Biochemist: What is the starting design, and how does it sit on its target, N-alpha-acetyltransferase 20?

Target: MGYIMGKAEGSVAREEWHGHVTALSVAPEFRRLGLAAKLMELLEEISERKGGFFVDLFVRVSNQVAVNMYKQLGYSVYRTVLEYYSASNGEPDEDAYDMRKALSRDTEKKSIIPLPHPVRPEDIESQLQTFLFILCMNS

Starting 81-residue minibinder: DNIEIYNLRLELIKEKMTPIMDITITFENGKPKSIKIKPELLPFKKVSKKEKKEGYEEMMDLARLTLRKLFGIENYPIEIQ

Structure prediction before any mutation:
Amino acid sequence: MGYIMGKAEGSVAREEWHGHVTALSVAPEFRRLGLAAKLMELLEEISERKGGFFVDLFVRVSNQVAVNMYKQLGYSVYRTVLEYYSASNGEPDEDAYDMRKALSRDTEKKSIIPLPHPVRPEDIESQLQTFLFILCMNS
Amino acid sequence: DNIEIYNLRLELIKEKMTPIMDITITFENGKPKSIKIKPELLPFKKVSKKEKKEGYEEMMDLARLTLRKLFGIENYPIEIQ
Repeated sequence: MGYIMGKAEGSVAREEWHGHVTALSVAPEFRRLGLAAKLMELLEEISERKGGFFVDLFVRVSNQVAVNMYKQLGYSVYRTVLEYYSASNGEPDEDAYDMRKALSRDTEKKSIIPLPHPVRPEDIESQLQTFLFILCMNS
Repeated sequence: DNIEIYNLRLELIKEKMTPIMDITITFENGKPKSIKIKPELLPFKKVSKKEKKEGYEEMMDLARLTLRKLFGIENYPIEIQ
């Protein structure tokens, strides 16, 4: 089974309108870069058609397999978000990378210029969500 | 005869409705044999005739994009259920 969930959020007036990958999952028997890449391309194309400037996602800094996969798909680290993933049972919280890929509307690629310093989760303001997309596939 | 069946569910969440579309794709020996789509808008607020039309058009555009990106299928007849 393969699965992707995404949304559109942000503000066009401030060039912050973007697609966001909320979840990506590919079953072990379909675990090939080809299916994950196709699901990501689908969301990127949807985001292009909605007029987004970029697509982003959060990933645990410890998940280097996923980080490397996203880099191969054209994503780069935009910022680090301190203690983004909450832990339970007394374990420490984990940082996230915020990874971005610019879309064609961002002609100067300003949306992917890395920030110089990590940010706190509270510095990531809530954005208006105008669209949620879910695709589930099985055979 | 090698038959493969793929079932996809696309779900959108919009301001006044939750469009859902079930797509069933059947392959025979690696070639498309049938494509069936069951679209439903599922409004939960009052929607106009124009908004319904736009909802269906968006679902069909998304279905065609999905077929192209995931399966390389273009211009194959679709049976609407």

Structural biologist: The structures and all effects on binding are computed predictions, not measurements. The binder's first strand pairs with a target strand, with backbone hydrogen bonds from binder N7, R9, E11 and I13 to target N138, C136, I134 and L132. The binder's helix lays L62, L65, T66, K69 and L70 against a target helix, along the stretch from K38 to K50.

Biochemist: The first step is N7K, where the binder's backbone bonds to target N138. True or false: the variant and the start bind about equally?

Structural biologist: True, as predicted, so the start remains the current lead. Lysine keeps the hydrogen bond, which does not involve the side chain.

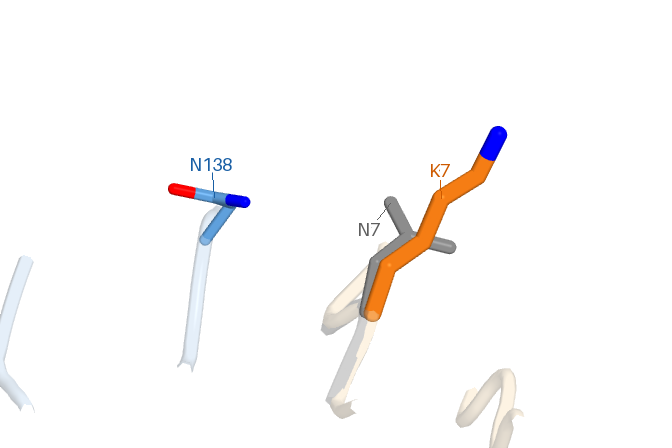
N7K beside target N138, with the old side chain gray, the new one orange and the target blue. In every panel, a dashed line is a polar contact in that particular model; some don't hold up in repeat predictions, and the text doesn't count them.

Biochemist: In the binder's helix, L62 touches target I46 and F133, while L65 touches target L42, E45 and R49. Is L62P/L65A predicted to be an improvement?

Structural biologist: No, it is far worse, and the binder cannot be placed reliably. Proline may disrupt the helix and alanine offers less hydrophobic surface, but their effects cannot be separated here.

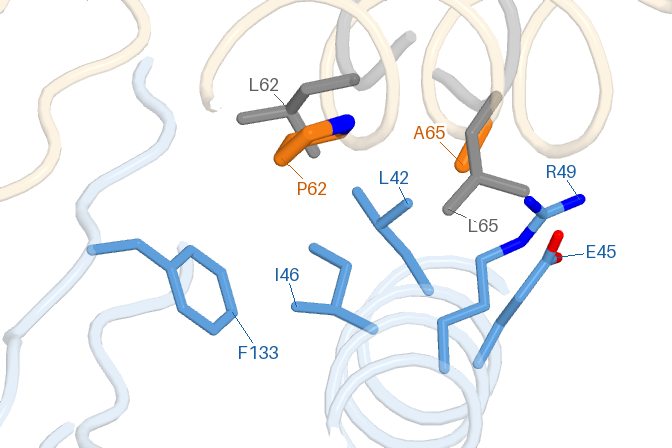
L62P/L65A with target L42, E45, I46, R49 and F133.

Biochemist: E11Y/L62M changes that same L62, along with E11, which rests against target I134 and bonds to its backbone. Improvement or regression?

Structural biologist: Neither; predicted binding is on par. Tyrosine keeps both interactions, while methionine touches target I46 but loses F133. A flexible hydrophobic residue seems acceptable at 62, at least in this pairing.

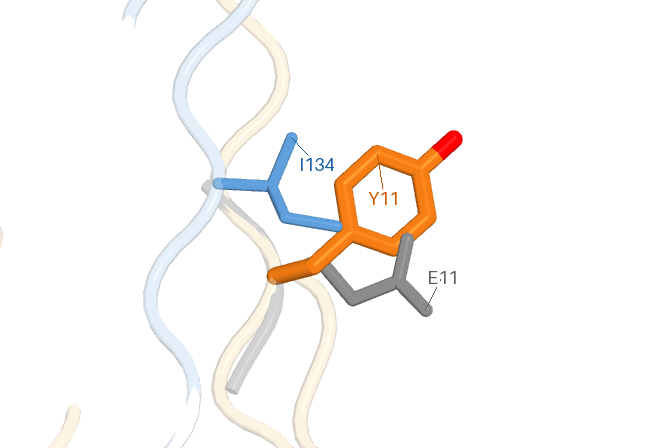
E11Y beside target I134.

Biochemist: Binder E57 is in the helix, with no lasting target contact. Does E57D hold on as well as the current lead?

Structural biologist: Yes, just as well in the prediction. Aspartate also stays off the target and preserves the charge, so presumably little changes.

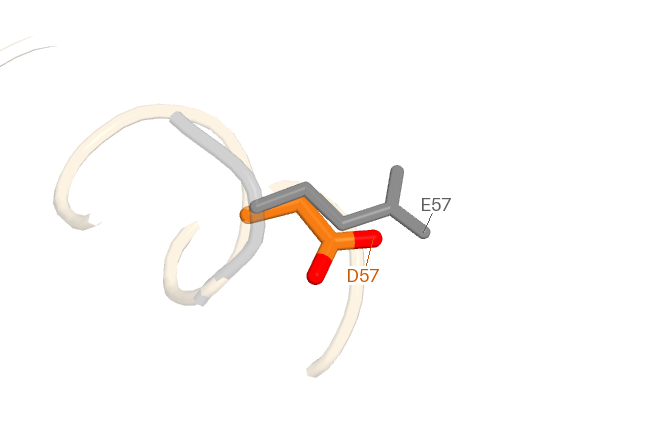
E57D, with no target residue close enough to draw.

Biochemist: How would you characterise L65N, which replaces the leucine lying against target L42, E45 and R49?

Structural biologist: Unfavourable: predicted binding suffers. Asparagine only grazes those residues, and binder L8 loses target L135. New salt bridges, from binder R68 to target E45 and binder K69 to target E41, do not make up the difference. The site probably needs a nonpolar group to cover the target's leucine and the carbon stems of its charged neighbours.

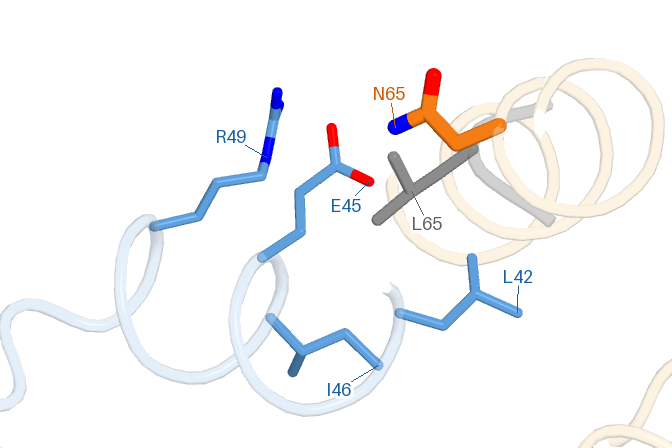
L65N with target L42, E45, I46 and R49.

Biochemist: Binder K69, a helical turn along, lies against target L42 and E45. True or false: K69I binds about as well as the current lead?

Structural biologist: False; it is predicted to bind better and becomes the current lead. Isoleucine keeps those contacts and adds target K38 and E41, although binder L62 loses target F133. Despite the surrounding charges, this patch seems to suit a branched hydrophobic residue that can nestle between the stems of those side chains.

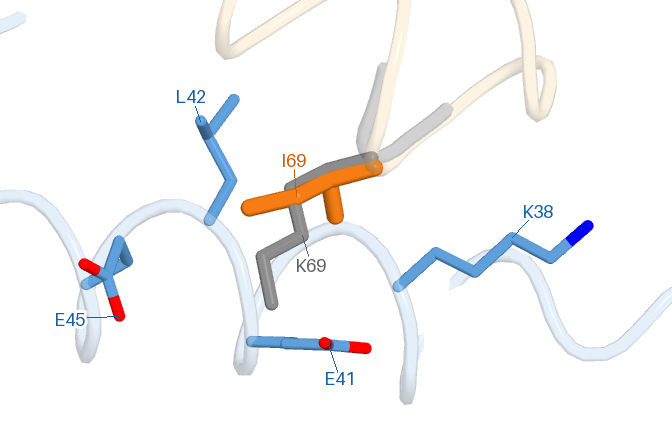
K69I with target K38, E41, L42 and E45.

Biochemist: The binder's own L42, in its third strand, has no stable target contact. Is L42I predicted to improve things?

Structural biologist: No, it is roughly equal. Isoleucine makes no stable contact either, consistent with a conservative swap outside the interface.

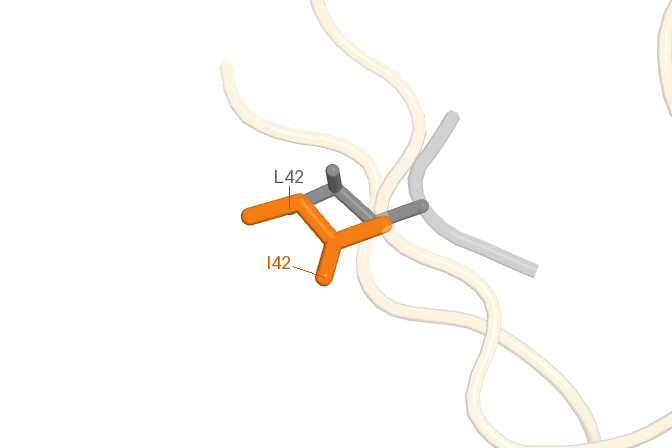
Binder L42I, with no target residue near enough to show.

Biochemist: Y6K/I69V alters the strand tyrosine touching target S139 and the isoleucine touching target K38, E41, L42 and E45. Improvement or regression?

Structural biologist: Neither by prediction, so Y6 and I69 stay. Lysine still meets target S139. Valine keeps only target E41 and L42, while binder L62 regains target F133. In this combination, a smaller branched side chain appears sufficient at 69.

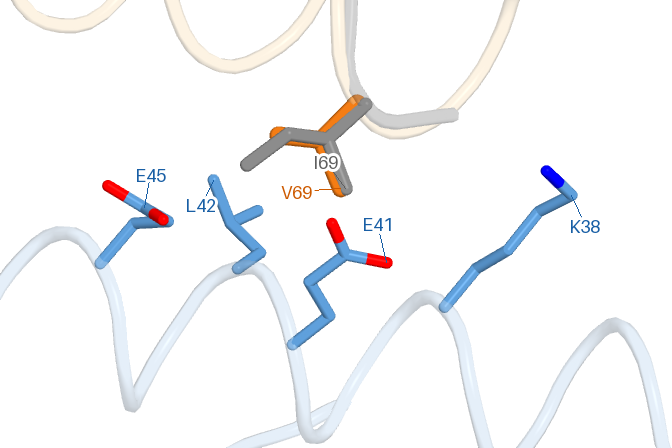
I69V with target K38, E41, L42 and E45.

Biochemist: L62F/I69A replaces that same isoleucine and the leucine now touching target I46. Does the binder still hold on as well?

Structural biologist: No, it is predicted to hold on far less well, and no dependable bound arrangement emerges. Phenylalanine might crowd its site, alanine might leave target L42 uncovered, or both.

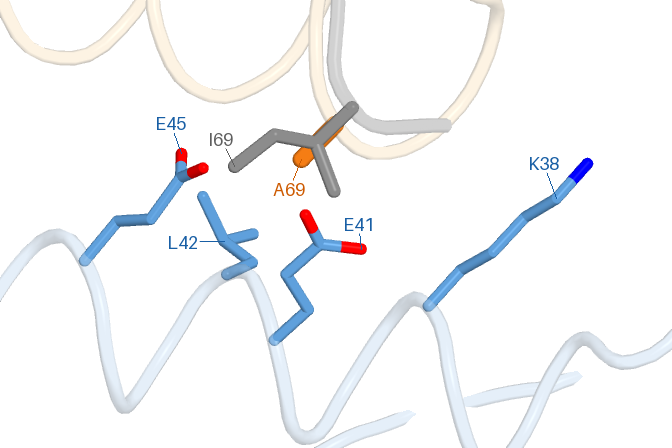
I69A with target K38, E41, L42 and E45.

Biochemist: In the binder's helix, R68 sits near target R49, another positive charge. What is the effect of R68K?

Structural biologist: Neutral: computed binding is essentially unaltered. Lysine has no persistent target contact, so the close approach of like charges disappears without benefit. That repulsion probably costs little.

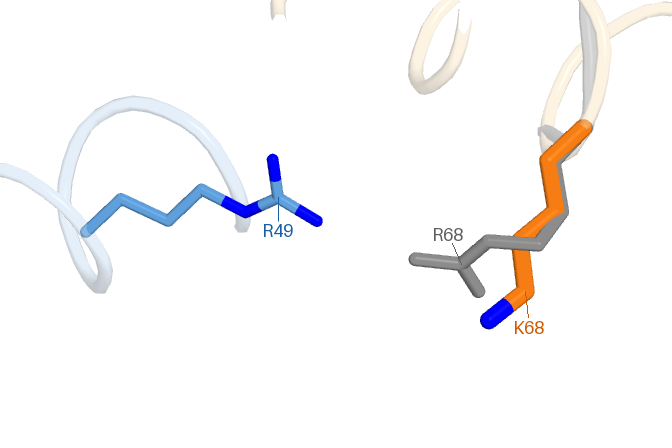
R68K with target R49.

Biochemist: Binder R9 pairs through its backbone with target C136. True or false: R9F binds about as well as the current lead?

Structural biologist: False; predicted binding is far worse, with no trustworthy placement of the binder. The backbone bond alone does not explain this, since phenylalanine could make it too. Arginine's charge or flexibility may matter, or an aromatic ring may fit poorly.

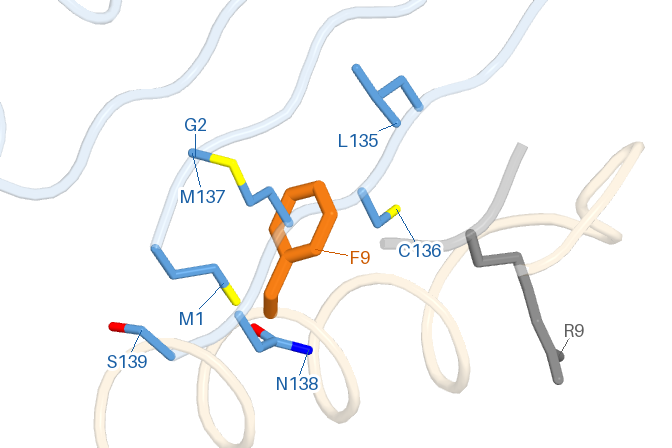
R9F laid onto the earlier design's pose, with target M1, G2 and L135 through S139.

Biochemist: L65F returns to the leucine against target L42, E45 and R49. Is it an improvement or a regression?

Structural biologist: A large predicted regression. Phenylalanine reaches the same residues, but binder I69, L70 and F71 lose target E45, L39 and M137, respectively, while binder K14 gains target F131. The ring may prop the neighbouring part of the helix away, suggesting that shape matters here as well as hydrophobicity.

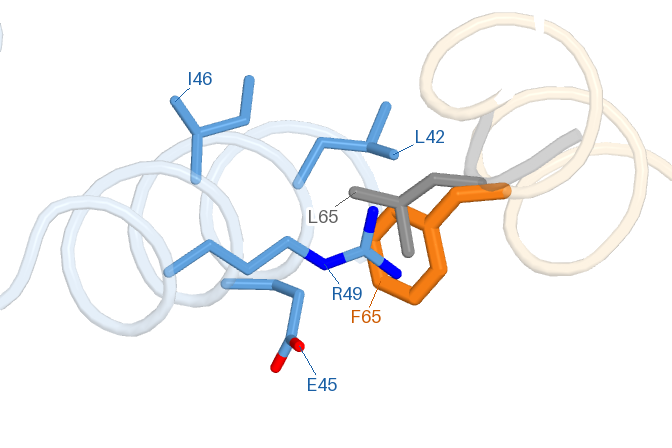
L65F with target L42, E45, I46 and R49.

Biochemist: Binder E4, early in the first strand, makes no regular contact with the target. Does E4R hold on as well as before?

Structural biologist: Yes, and even better by prediction, so it joins K69I in the current lead. Arginine makes no regular contact either, although binder L62 recovers target F133. The charge reversal could act at a distance, but the contacts give no clear explanation.

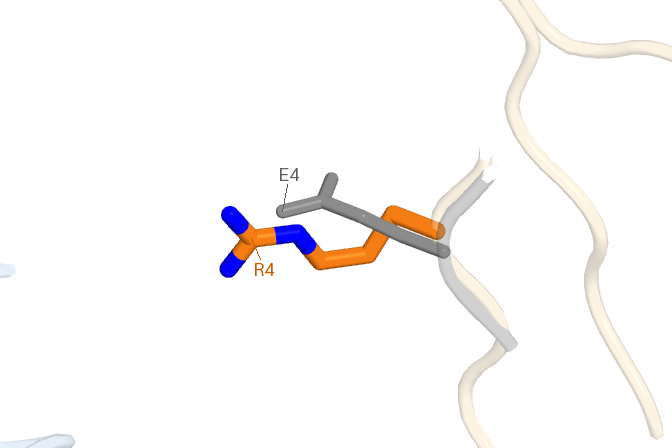
E4R, with no target residue within drawing distance.

Biochemist: Binder N7 and R9 form backbone bonds to target N138 and C136. How would you characterise N7Y/R9W?

Structural biologist: Unfavourable: modelled binding suffers. Neither new residue stays in touch with the target, and binder L8 loses target M137, suggesting disrupted strand pairing. This echoes R9F, though either mutation could contribute.

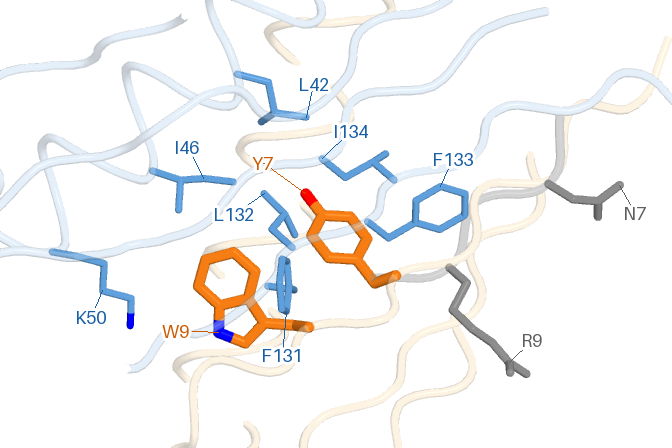
N7Y/R9W with the old binder laid onto the new pose, showing target L42, I46, K50 and F131 through I134.

Biochemist: Binder D22, in the second strand, and F44, in a loop, both lack sustained target contacts. Is D22N/F44Y predicted to be an improvement?

Structural biologist: Yes, and both mutations enter the current lead. Neither new residue engages the target, so the contacts do not explain the gain. Removing a negative charge or adding a hydroxyl might affect the binder's own fold, but neither mutation can take the credit alone.

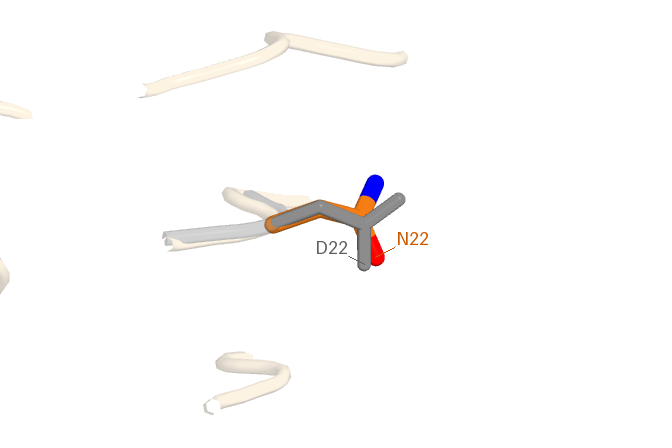
D22N, with no target residue close enough to appear.

Biochemist: L62F/L65H replaces the leucine against target I46 and F133 and the one against target L42, E45 and R49. True or false: binding stays about the same?

Structural biologist: False; it is predicted to be far worse. Phenylalanine keeps target I46 but loses F133. Histidine touches target E45 and R49, hydrogen bonding to the latter, but loses L42. Binder D61 and R68 also gain salt bridges to target R49 and E45, respectively. As with L65N, added polar interactions seem a poor exchange for hydrophobic fit, though here both mutations may be responsible.

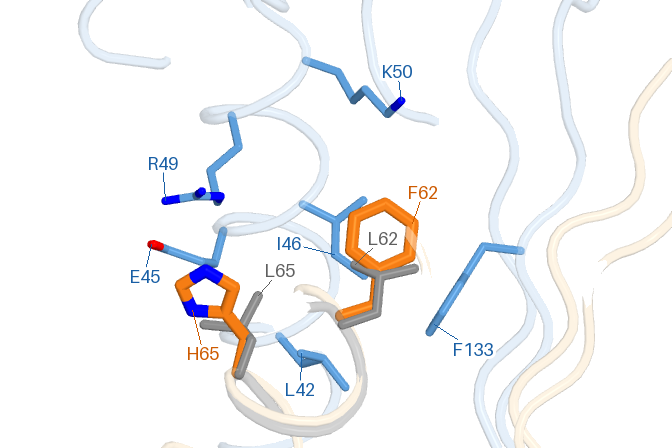
L62F/L65H with target L42, E45, I46, R49, K50 and F133.

Biochemist: Which design ranks best overall?

Structural biologist: The one carrying E4R/D22N/F44Y/K69I. Its predicted binding is far better than the start's, and its interface is modelled with confidence.

Final design: DNIRIYNLRLELIKEKMTPIMNITITFENGKPKSIKIKPELLPYKKVSKKEKKEGYEEMMDLARLTLRILFGIENYPIEIQ

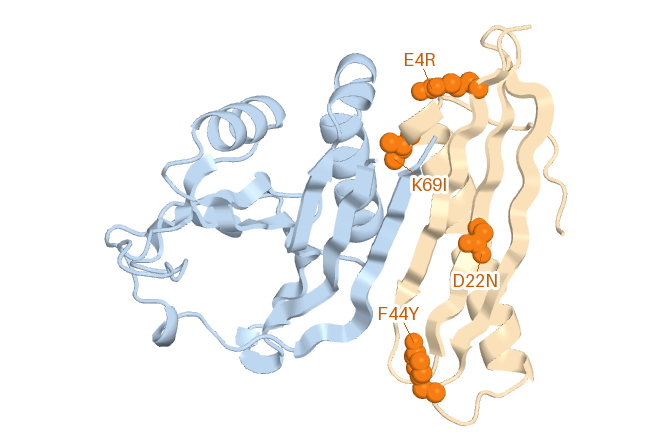
The final complex, with the target pale blue, the binder pale orange and the side chains changed by E4R/D22N/F44Y/K69I as orange spheres.

Biochemist: So what does this target want from a binder?

Structural biologist: The predictions favour a paired strand beside a closely fitting hydrophobic helix. Binder positions 7, 9, 11 and 13 supply the backbone bonds, while binder L8, L10 and L12 cover target M137, L135, F133 and F131. Lysine is tolerated at 7, and tyrosine at 11 alongside L62M, but 9 is best kept as arginine rather than an aromatic residue.

On the binder's helix, they favour leucine at 62 and 65 and a branched hydrophobic residue such as isoleucine at 69, together covering target L42 and I46. Binder T66, L70 and F71 extend that surface, and binder E58 forms a salt bridge with target K50. Outside the interface, they favour binder R4 and the N22/Y44 pair, for unclear reasons.

They argue against asparagine or phenylalanine at 65, and against trading hydrophobic contact for salt bridges. Proline or phenylalanine at 62, alanine or histidine at 65, and alanine at 69 also look risky, although each appears only alongside another mutation.